The starting design is a nanobody that lies across a helical, largely acidic face of its target, a ferredoxin from Candidatus Melainabacteria. The complexes are computer models, so every binding outcome drawn from them is a prediction rather than a measurement.

Target: MPKILNLKQVWRDCIESCSDCHNVCVETAAYSLQQGGELSDAKHIAILYDCIDICQASINSMSRGSELANKICATCGNICEICANHCDMFDDSKVKDCARVCRECAAQCREMAAVSV

Starting nanobody: QVQLQESGGGLVQAGGSLRLSCAASGTISDDKTQGWYRQAPGKQREWVAGIFRRGSAVYADFVKGRFTISRDNAKNTVFLQMNSLKPEDTAVYYCNRRERYRYSSFDPWGKGTQVTVSS

Modelled complex:
Amino acid sequence: MPKILNLKQVWRDCIESCSDCHNVCVETAAYSLQQGGELSDAKHIAILYDCIDICQASINSMSRGSELANKICATCGNICEICANHCDMFDDSKVKDCARVCRECAAQCREMAAVSV
Amino acid sequence: QVQLQESGGGLVQAGGSLRLSCAASGTISDDKTQGWYRQAPGKQREWVAGIFRRGSAVYADFVKGRFTISRDNAKNTVFLQMNSLKPEDTAVYYCNRRERYRYSSFDPWGKGTQVTVSS
């Protein structure tokens, strides 16, 4: 049974962070392809897409009150940190801001996963 | 609207410490994330640390372990305690508030506070 009406503030904050990260990664992927060059590197784009996908899965799981949400969010935190580290390799202000958003999301996902232990 | 004022910078020898302050005035919301940024001459402004509305902190990889961000809610002031300072930490430090949803929106930047670390 979904527990959507009784979500803890930690879960709500994590949903909000994953939503922000999802949107920023989508926008950063589009931006990166428009800029071309090193930013259009296939690995860069693929990592952004992986971050997009796991953030959406985390939002869905938490919004339903899934008993597996903490496991999904733990994975999301790991992937978002990998994405942030990769984005930091580029000397571009928009990509650096994406790195920041991904690190903030990873921190929130880590807190959410820890609360369920 | 929010006005942010940075203070606490100065000249310090390598290995030393400084505590920066960011006082906010005007309309304040607990829903916004606050952060510290820095810019060295000839480099892009880079994010240093952030503090969430619930008080937890997040740091850029290069400063984790040496700096601590904190907040005094009663005074609407955010702090950055900087320990074990290195010459590469020399920069103008800025505080700013950002919309959590927007990837590039910030309040206008202030003048910042200069931190100079001598070897």

Numbering runs sequentially along each chain, without an antibody scheme. In CDR2, Arg53 and Arg54 pair with the target's Asp13, Glu16 and Glu111, while Phe52 and Val58 rest around its Glu104. CDR3 reaches along the target from Glu16 to Glu27, and framework Trp47 leans on the target's Arg100. Each round starts from the best design so far, and substitutions are kept only where stated.

## Round 1: T33V

After T33V, the binder is predicted to hold the target more tightly than the starting design does. Either side chain only grazes the target's Glu104, but neighboring Lys32 gains a salt bridge to target Glu16. Replacing a hydroxyl with a methyl may help indirectly by settling CDR1. Val33 is kept.

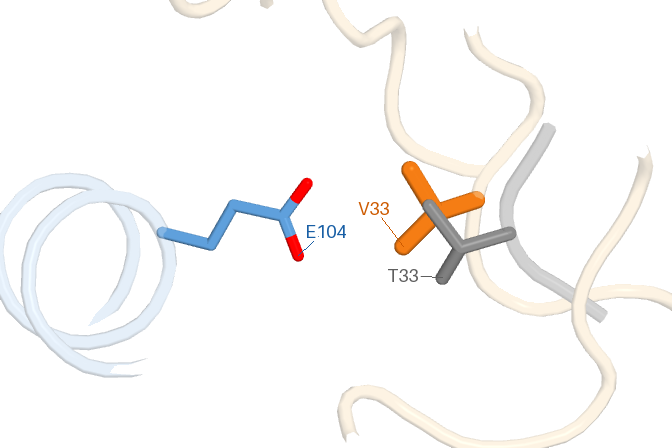
T33V beside target Glu104, with the old side chain gray, the new one orange and target residues blue. Throughout, dashed lines are the polar contacts of just the one model drawn; the description keeps to bonds found in a majority of the models.

## Round 2: R53Y/Y101P/Y103P

Variant R53Y/Y101P/Y103P is modeled as roughly equivalent to the best design so far. Tyr53 trades the salt bridge to target Asp13 for hydrogen bonds with Asp13 and Gln9. The CDR3 prolines touch less than the tyrosines did, though both still reach the target's Arg100. Gains and losses could be canceling.

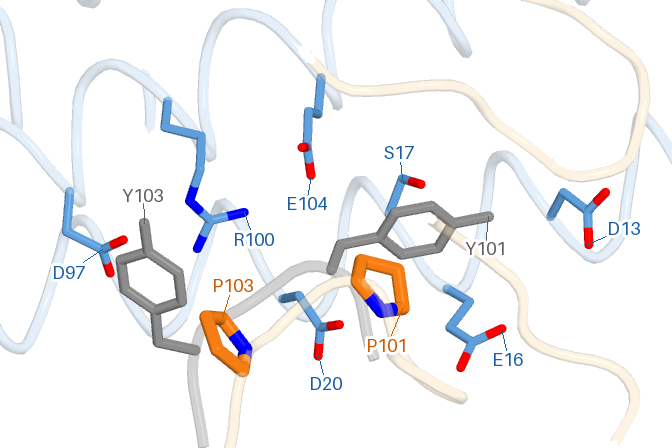
Y101P and Y103P near target Glu16, Asp20, Asp97 and Arg100.

## Round 3: Y59W/R98G/Y101D

With Y59W/R98G/Y101D installed, the binder is expected to be far inferior. No reliable docking emerges. Position 59 hardly touched the target, but Arg98 paired with its Glu104, and Tyr101 packed on its Glu16 and Asp20. Removing a cation and adding a carboxylate plausibly suits this acidic surface poorly, though no single substitution can be blamed.

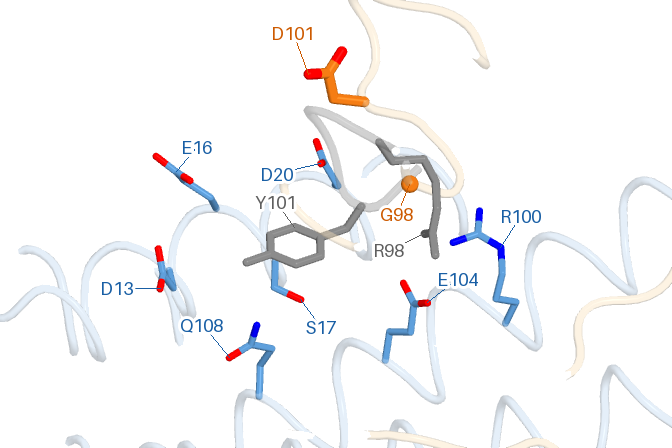
Y101D and R98G, laid onto the earlier pose, near target Asp20, Arg100 and Glu104.

## Round 4: S56R

If S56R goes ahead, the best design so far is predicted to remain much the better binder. Ser56 in CDR2 hydrogen-bonds to target Glu111. Arginine offers a complementary charge, yet the model cannot place the variant with confidence, perhaps because the site needs a short side chain.

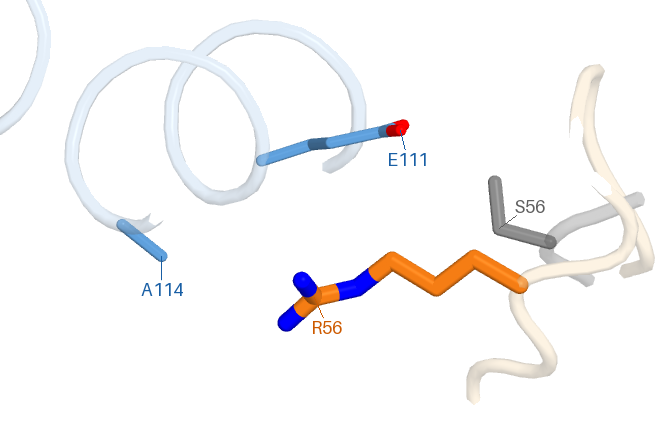
S56R near target Glu111 and Ala114.

## Round 5: V58I

After V58I, the modeled binder holds on far more loosely. Isoleucine still packs on target Glu104 and Ala107 but loses Arg103. The whole nanobody shifts, and its Arg53 parts from target Asp13, suggesting there is little room for an extra methylene.

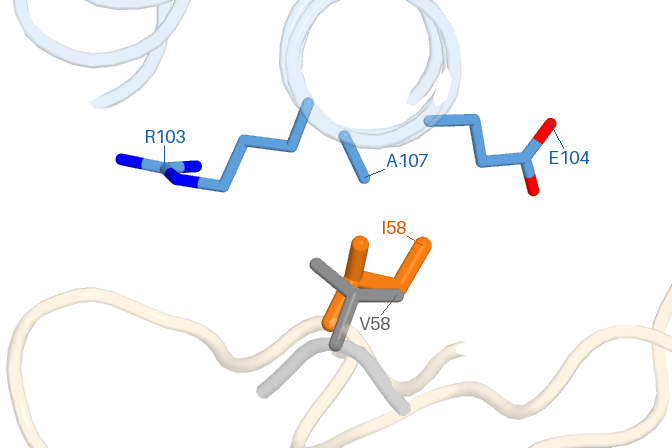
V58I against target Arg103, Glu104 and Ala107.

## Round 6: F52L

Variant F52L behaves in the model as a greatly improved binder. Leucine gives up the ring's contact with target Glu104 while staying on Ala107 and Gln108. Binder Arg54 and Ser56 now pack on target Glu111, and Lys32 on target Asp13. The smaller hydrophobe probably lets CDR2 seat more closely. Leu52 is carried forward.

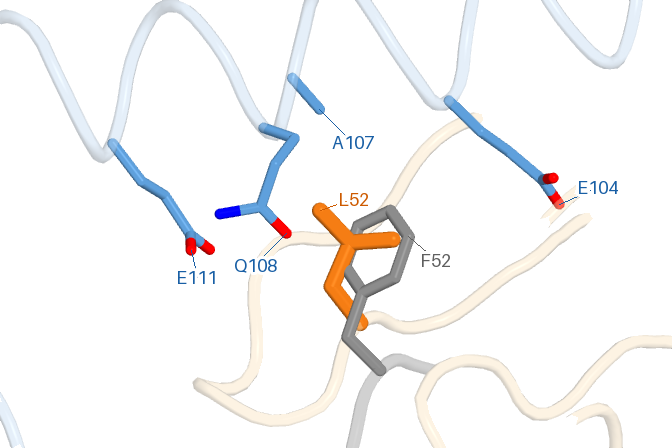
F52L among target Glu104, Ala107, Gln108 and Glu111.

## Round 7: R54G

With R54G installed, predicted binding is about unchanged. Arg54 packed on target Val10 and Glu111, whereas glycine only brushes Glu111. The long side chain appears dispensable here.

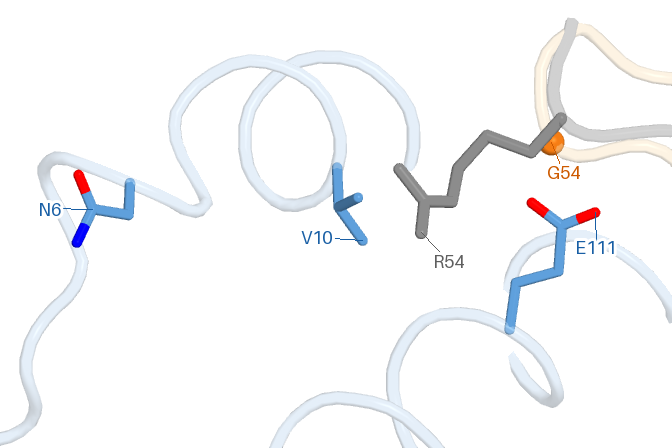
R54G near target Asn6, Val10 and Glu111.

## Round 8: S104E

If S104E goes ahead, the best design so far is expected to bind better than the variant. Neither residue at this CDR3 position makes steady contact, yet binder Lys32 loses its salt bridge to target Glu16. Added negative charge may act at a distance, but local contacts offer no explanation.

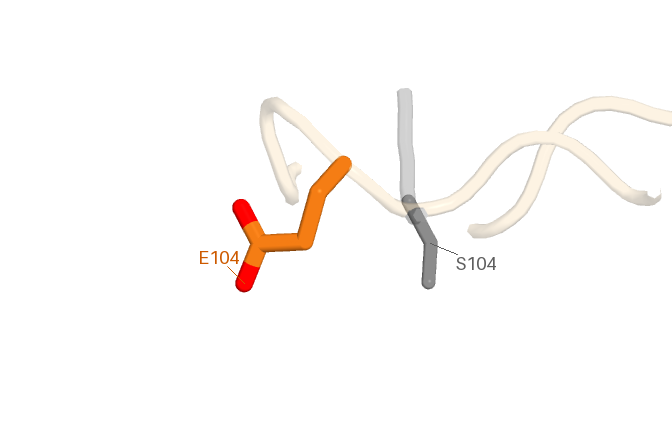
S104E, with no target residue close enough to be drawn.

## Round 9: K32R

After K32R, the predicted grip is looser. Lys32 in CDR1 packed and formed salt bridges with target Asp13 and Glu16, while arginine finds no steady partner. The binder's Arg100 also loses its bridge to target Asp20. Since charge is preserved, the broader guanidinium group probably fits less well.

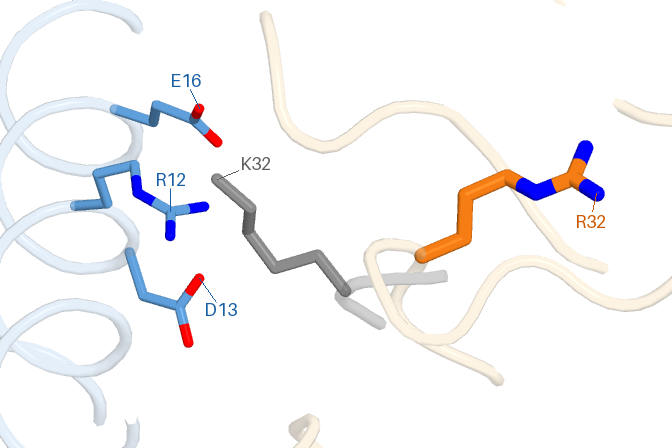
K32R near target Arg12, Asp13 and Glu16.

## Round 10: R53Y

Variant R53Y is modeled as a badly compromised binder. Tyrosine merely packs on target Asp13, where arginine formed a salt bridge. The pose shifts, and binder Lys32 loses target Glu16. Tyr53 was tolerated in round 2, alongside Phe52 and the prolines, so its cost seems to depend on context.

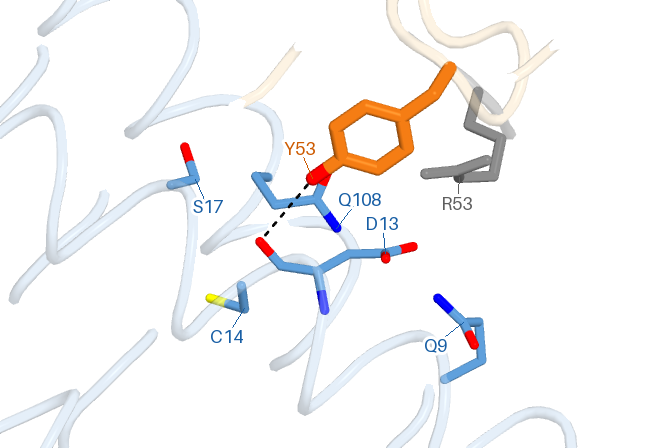
R53Y near target Gln9, Asp13 and Ser17.

## Round 11: R102K

With R102K installed, the binder is predicted to be much inferior. Arg102 in CDR3 lay across target Asp20 and Val24 and paired with Glu27. Lysine holds none of these steadily, and binder Lys32 again loses target Glu16. Positive charge alone seems insufficient.

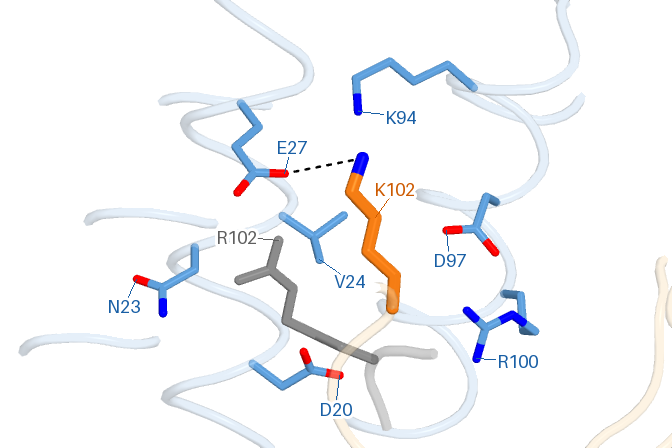
R102K near target Asp20, Val24 and Glu27.

## Round 12: Y101G

If Y101G goes ahead, the best design so far stays ahead in predicted binding. Tyr101 packed on target Ser17, Asp20 and Glu104, hydrogen-bonded to Gln108, and held Asp20 and Arg100 through backbone hydrogen bonds. Glycine only skims Asp20, and salt bridges from binder Lys32 and Arg100 are disrupted, suggesting that the loop has come unseated.

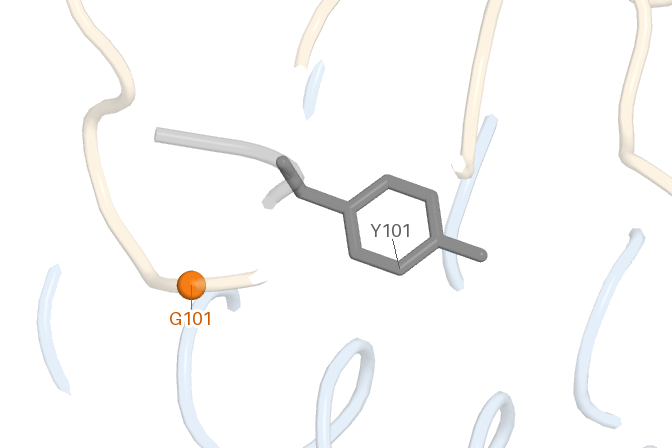
Y101G, with the old binder laid onto the new pose and no target residue close enough to be drawn.

## Round 13: K32Y/R54H/Y101Q

After K32Y/R54H/Y101Q, the binder is expected to hold on far more weakly. The model finds no convincing placement. Losing Lys32's salt bridges to target Asp13 and Glu16 is a plausible cause, but it cannot be separated from the changes at 54 and 101.

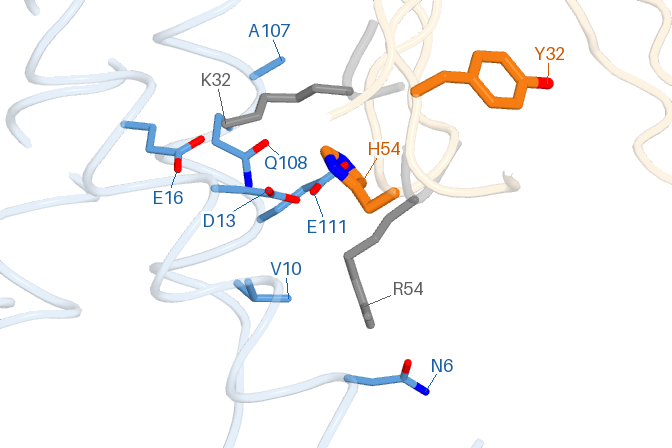
R54H and K32Y, laid onto the earlier pose, near target Val10, Asp13, Glu16 and Glu111.

## Round 14: R102F

Variant R102F is computed to bind about as well as the best design so far. Phenylalanine cannot pair with target Glu27 but still packs on Asp20 and Val24. Given the lysine result, a broad, flat side chain seems to matter more here than charge.

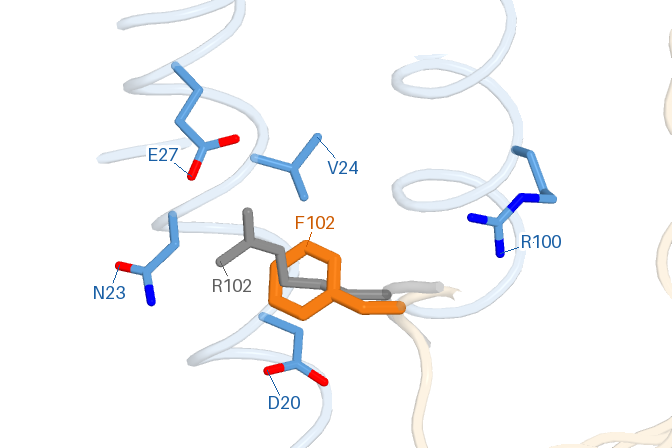
R102F against target Asp20, Val24 and Glu27.

## Round 15: D31V/R54G/Y101G

With D31V/R54G/Y101G installed, the binder is predicted to be superior. Position 31 has no steady contact before or after, and Gly54 barely reaches target Glu111. This time Gly101 retains the backbone hydrogen bonds to target Asp20 and Arg100, while Lys32 adds hydrogen bonds to target Ser17 and the Asp13 backbone. Alone, R54G was neutral and Y101G unfavorable. Removing an acid beside Lys32 may help, but D31V is never tested by itself. All three are kept.

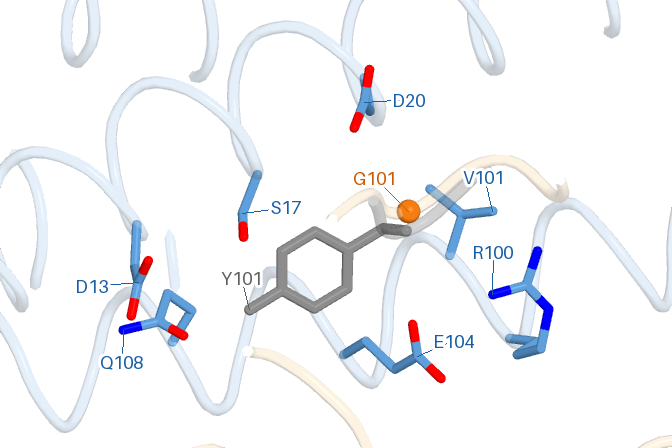
Y101G near target Ser17, Asp20, Arg100 and Glu104.

## Round 16: V33R/G55N/G101E

If V33R/G55N/G101E goes ahead, the best design so far is expected to remain the better binder. Arg33 gains a salt bridge to target Glu104, and Asn55 hardly touches the target. Glu101 lands near target Asp20 and Glu104, where repulsion may outweigh the new bonds. Binder Tyr103 also releases the target's Arg100.

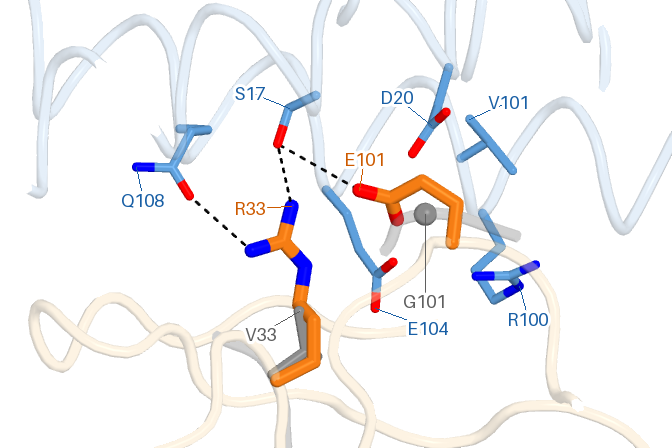
G101E and V33R near target Ser17, Asp20, Glu104 and Gln108.

## Round 17: R102K

After R102K on this newer background, modeled binding is looser. Lysine again fails to keep arginine's packing on target Val24 or its bridge to Glu27, and binder Lys32 slips from target Asp13 toward Asp20. The loss is milder than in round 11 but points the same way.

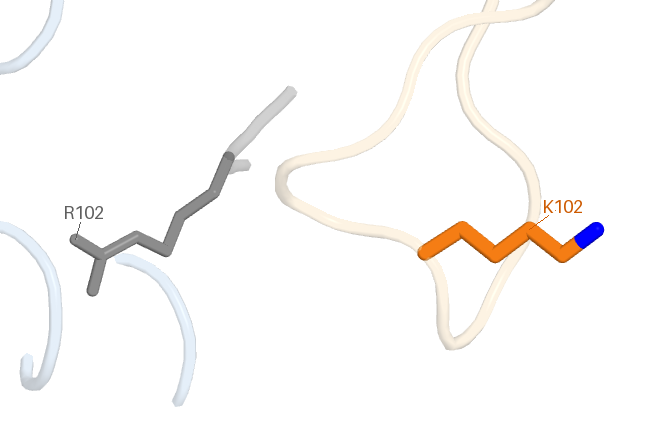
R102K, with the old binder laid onto the new pose and no target residue close enough to be drawn.

## Round 18: R53N

Variant R53N is predicted to be a severely compromised binder. Arginine packed on target Gln9 and paired with Asp13, and the short, neutral asparagine scarcely reaches either. Binder Lys32 also loses its packing on Asp13, so Arg53 probably helps position both loops.

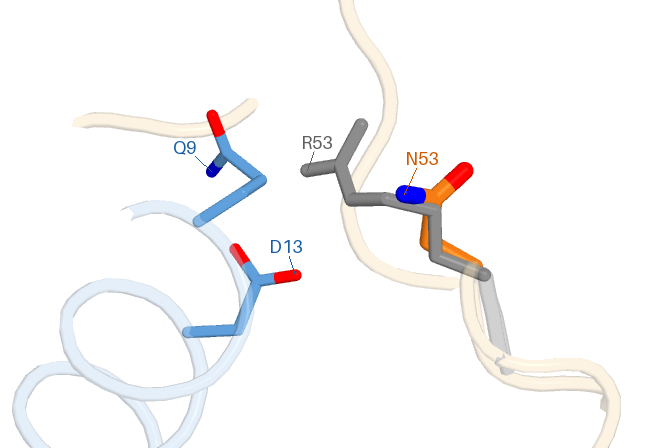
R53N beside target Gln9 and Asp13.

## Round 19: L52F/R98T/R100N

With L52F/R98T/R100N installed, the binder is expected to be far inferior. No dependable pose remains. The substitutions restore the ring at 52, disfavored in round 6, and remove the CDR3 salt bridges to target Glu104 and Asp20. Each could contribute.

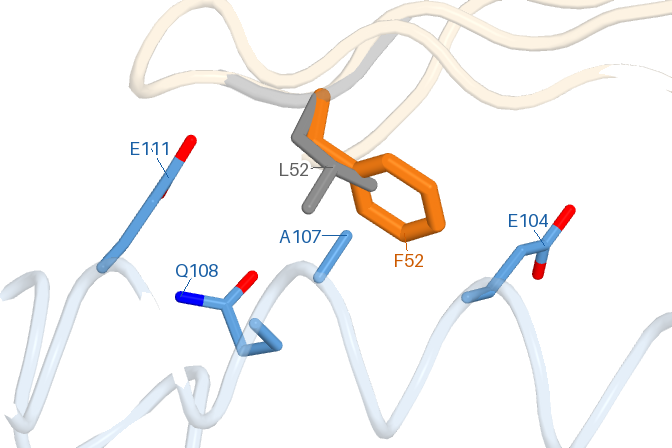
L52F, laid onto the earlier pose, near target Glu104, Ala107, Gln108 and Glu111.

## The resulting design

The best design overall comes from round 15 and carries D31V/T33V/F52L/R54G/Y101G. It has a confidently modeled interface and is predicted to bind far better than the start.

Final nanobody: QVQLQESGGGLVQAGGSLRLSCAASGTISDVKVQGWYRQAPGKQREWVAGILRGGSAVYADFVKGRFTISRDNAKNTVFLQMNSLKPEDTAVYYCNRRERGRYSSFDPWGKGTQVTVSS

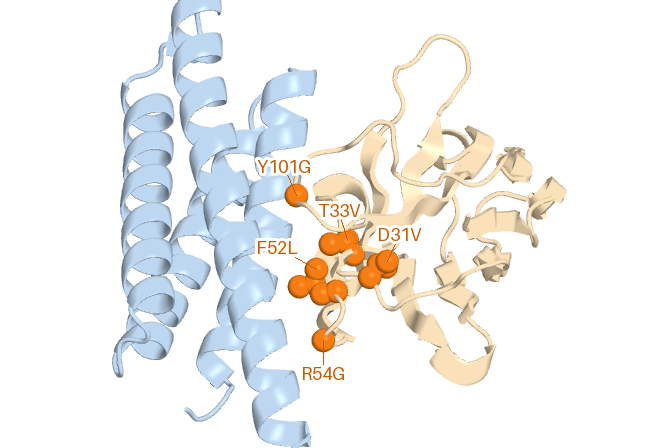
The final complex, with the target pale blue, the binder pale orange and side chains that differ from the start as orange spheres.

The predictions favor precisely placed cations against the target's acids: binder Lys32 at Asp13 and Glu16, and Arg53 at Asp13. Binder Arg98 and Arg100 pair with target Glu104 and Asp20, although neither is tested alone. Position 102 needs a broad side chain over target Val24, with arginine or phenylalanine serving. Binder Trp47 and Tyr103 pack on the target's Arg100.

Against the target helix from Glu104 to Glu111, the models prefer compact residues: Leu52, Ser56 and Val58. Valine is favored at 33, and 54 needs no side chain. Glycine works at 101 in the final combination, where its backbone hydrogen bonds survive. The predictions argue against extra bulk at 52, 56 or 58, new acids in CDR3, and treating lysine and arginine as interchangeable.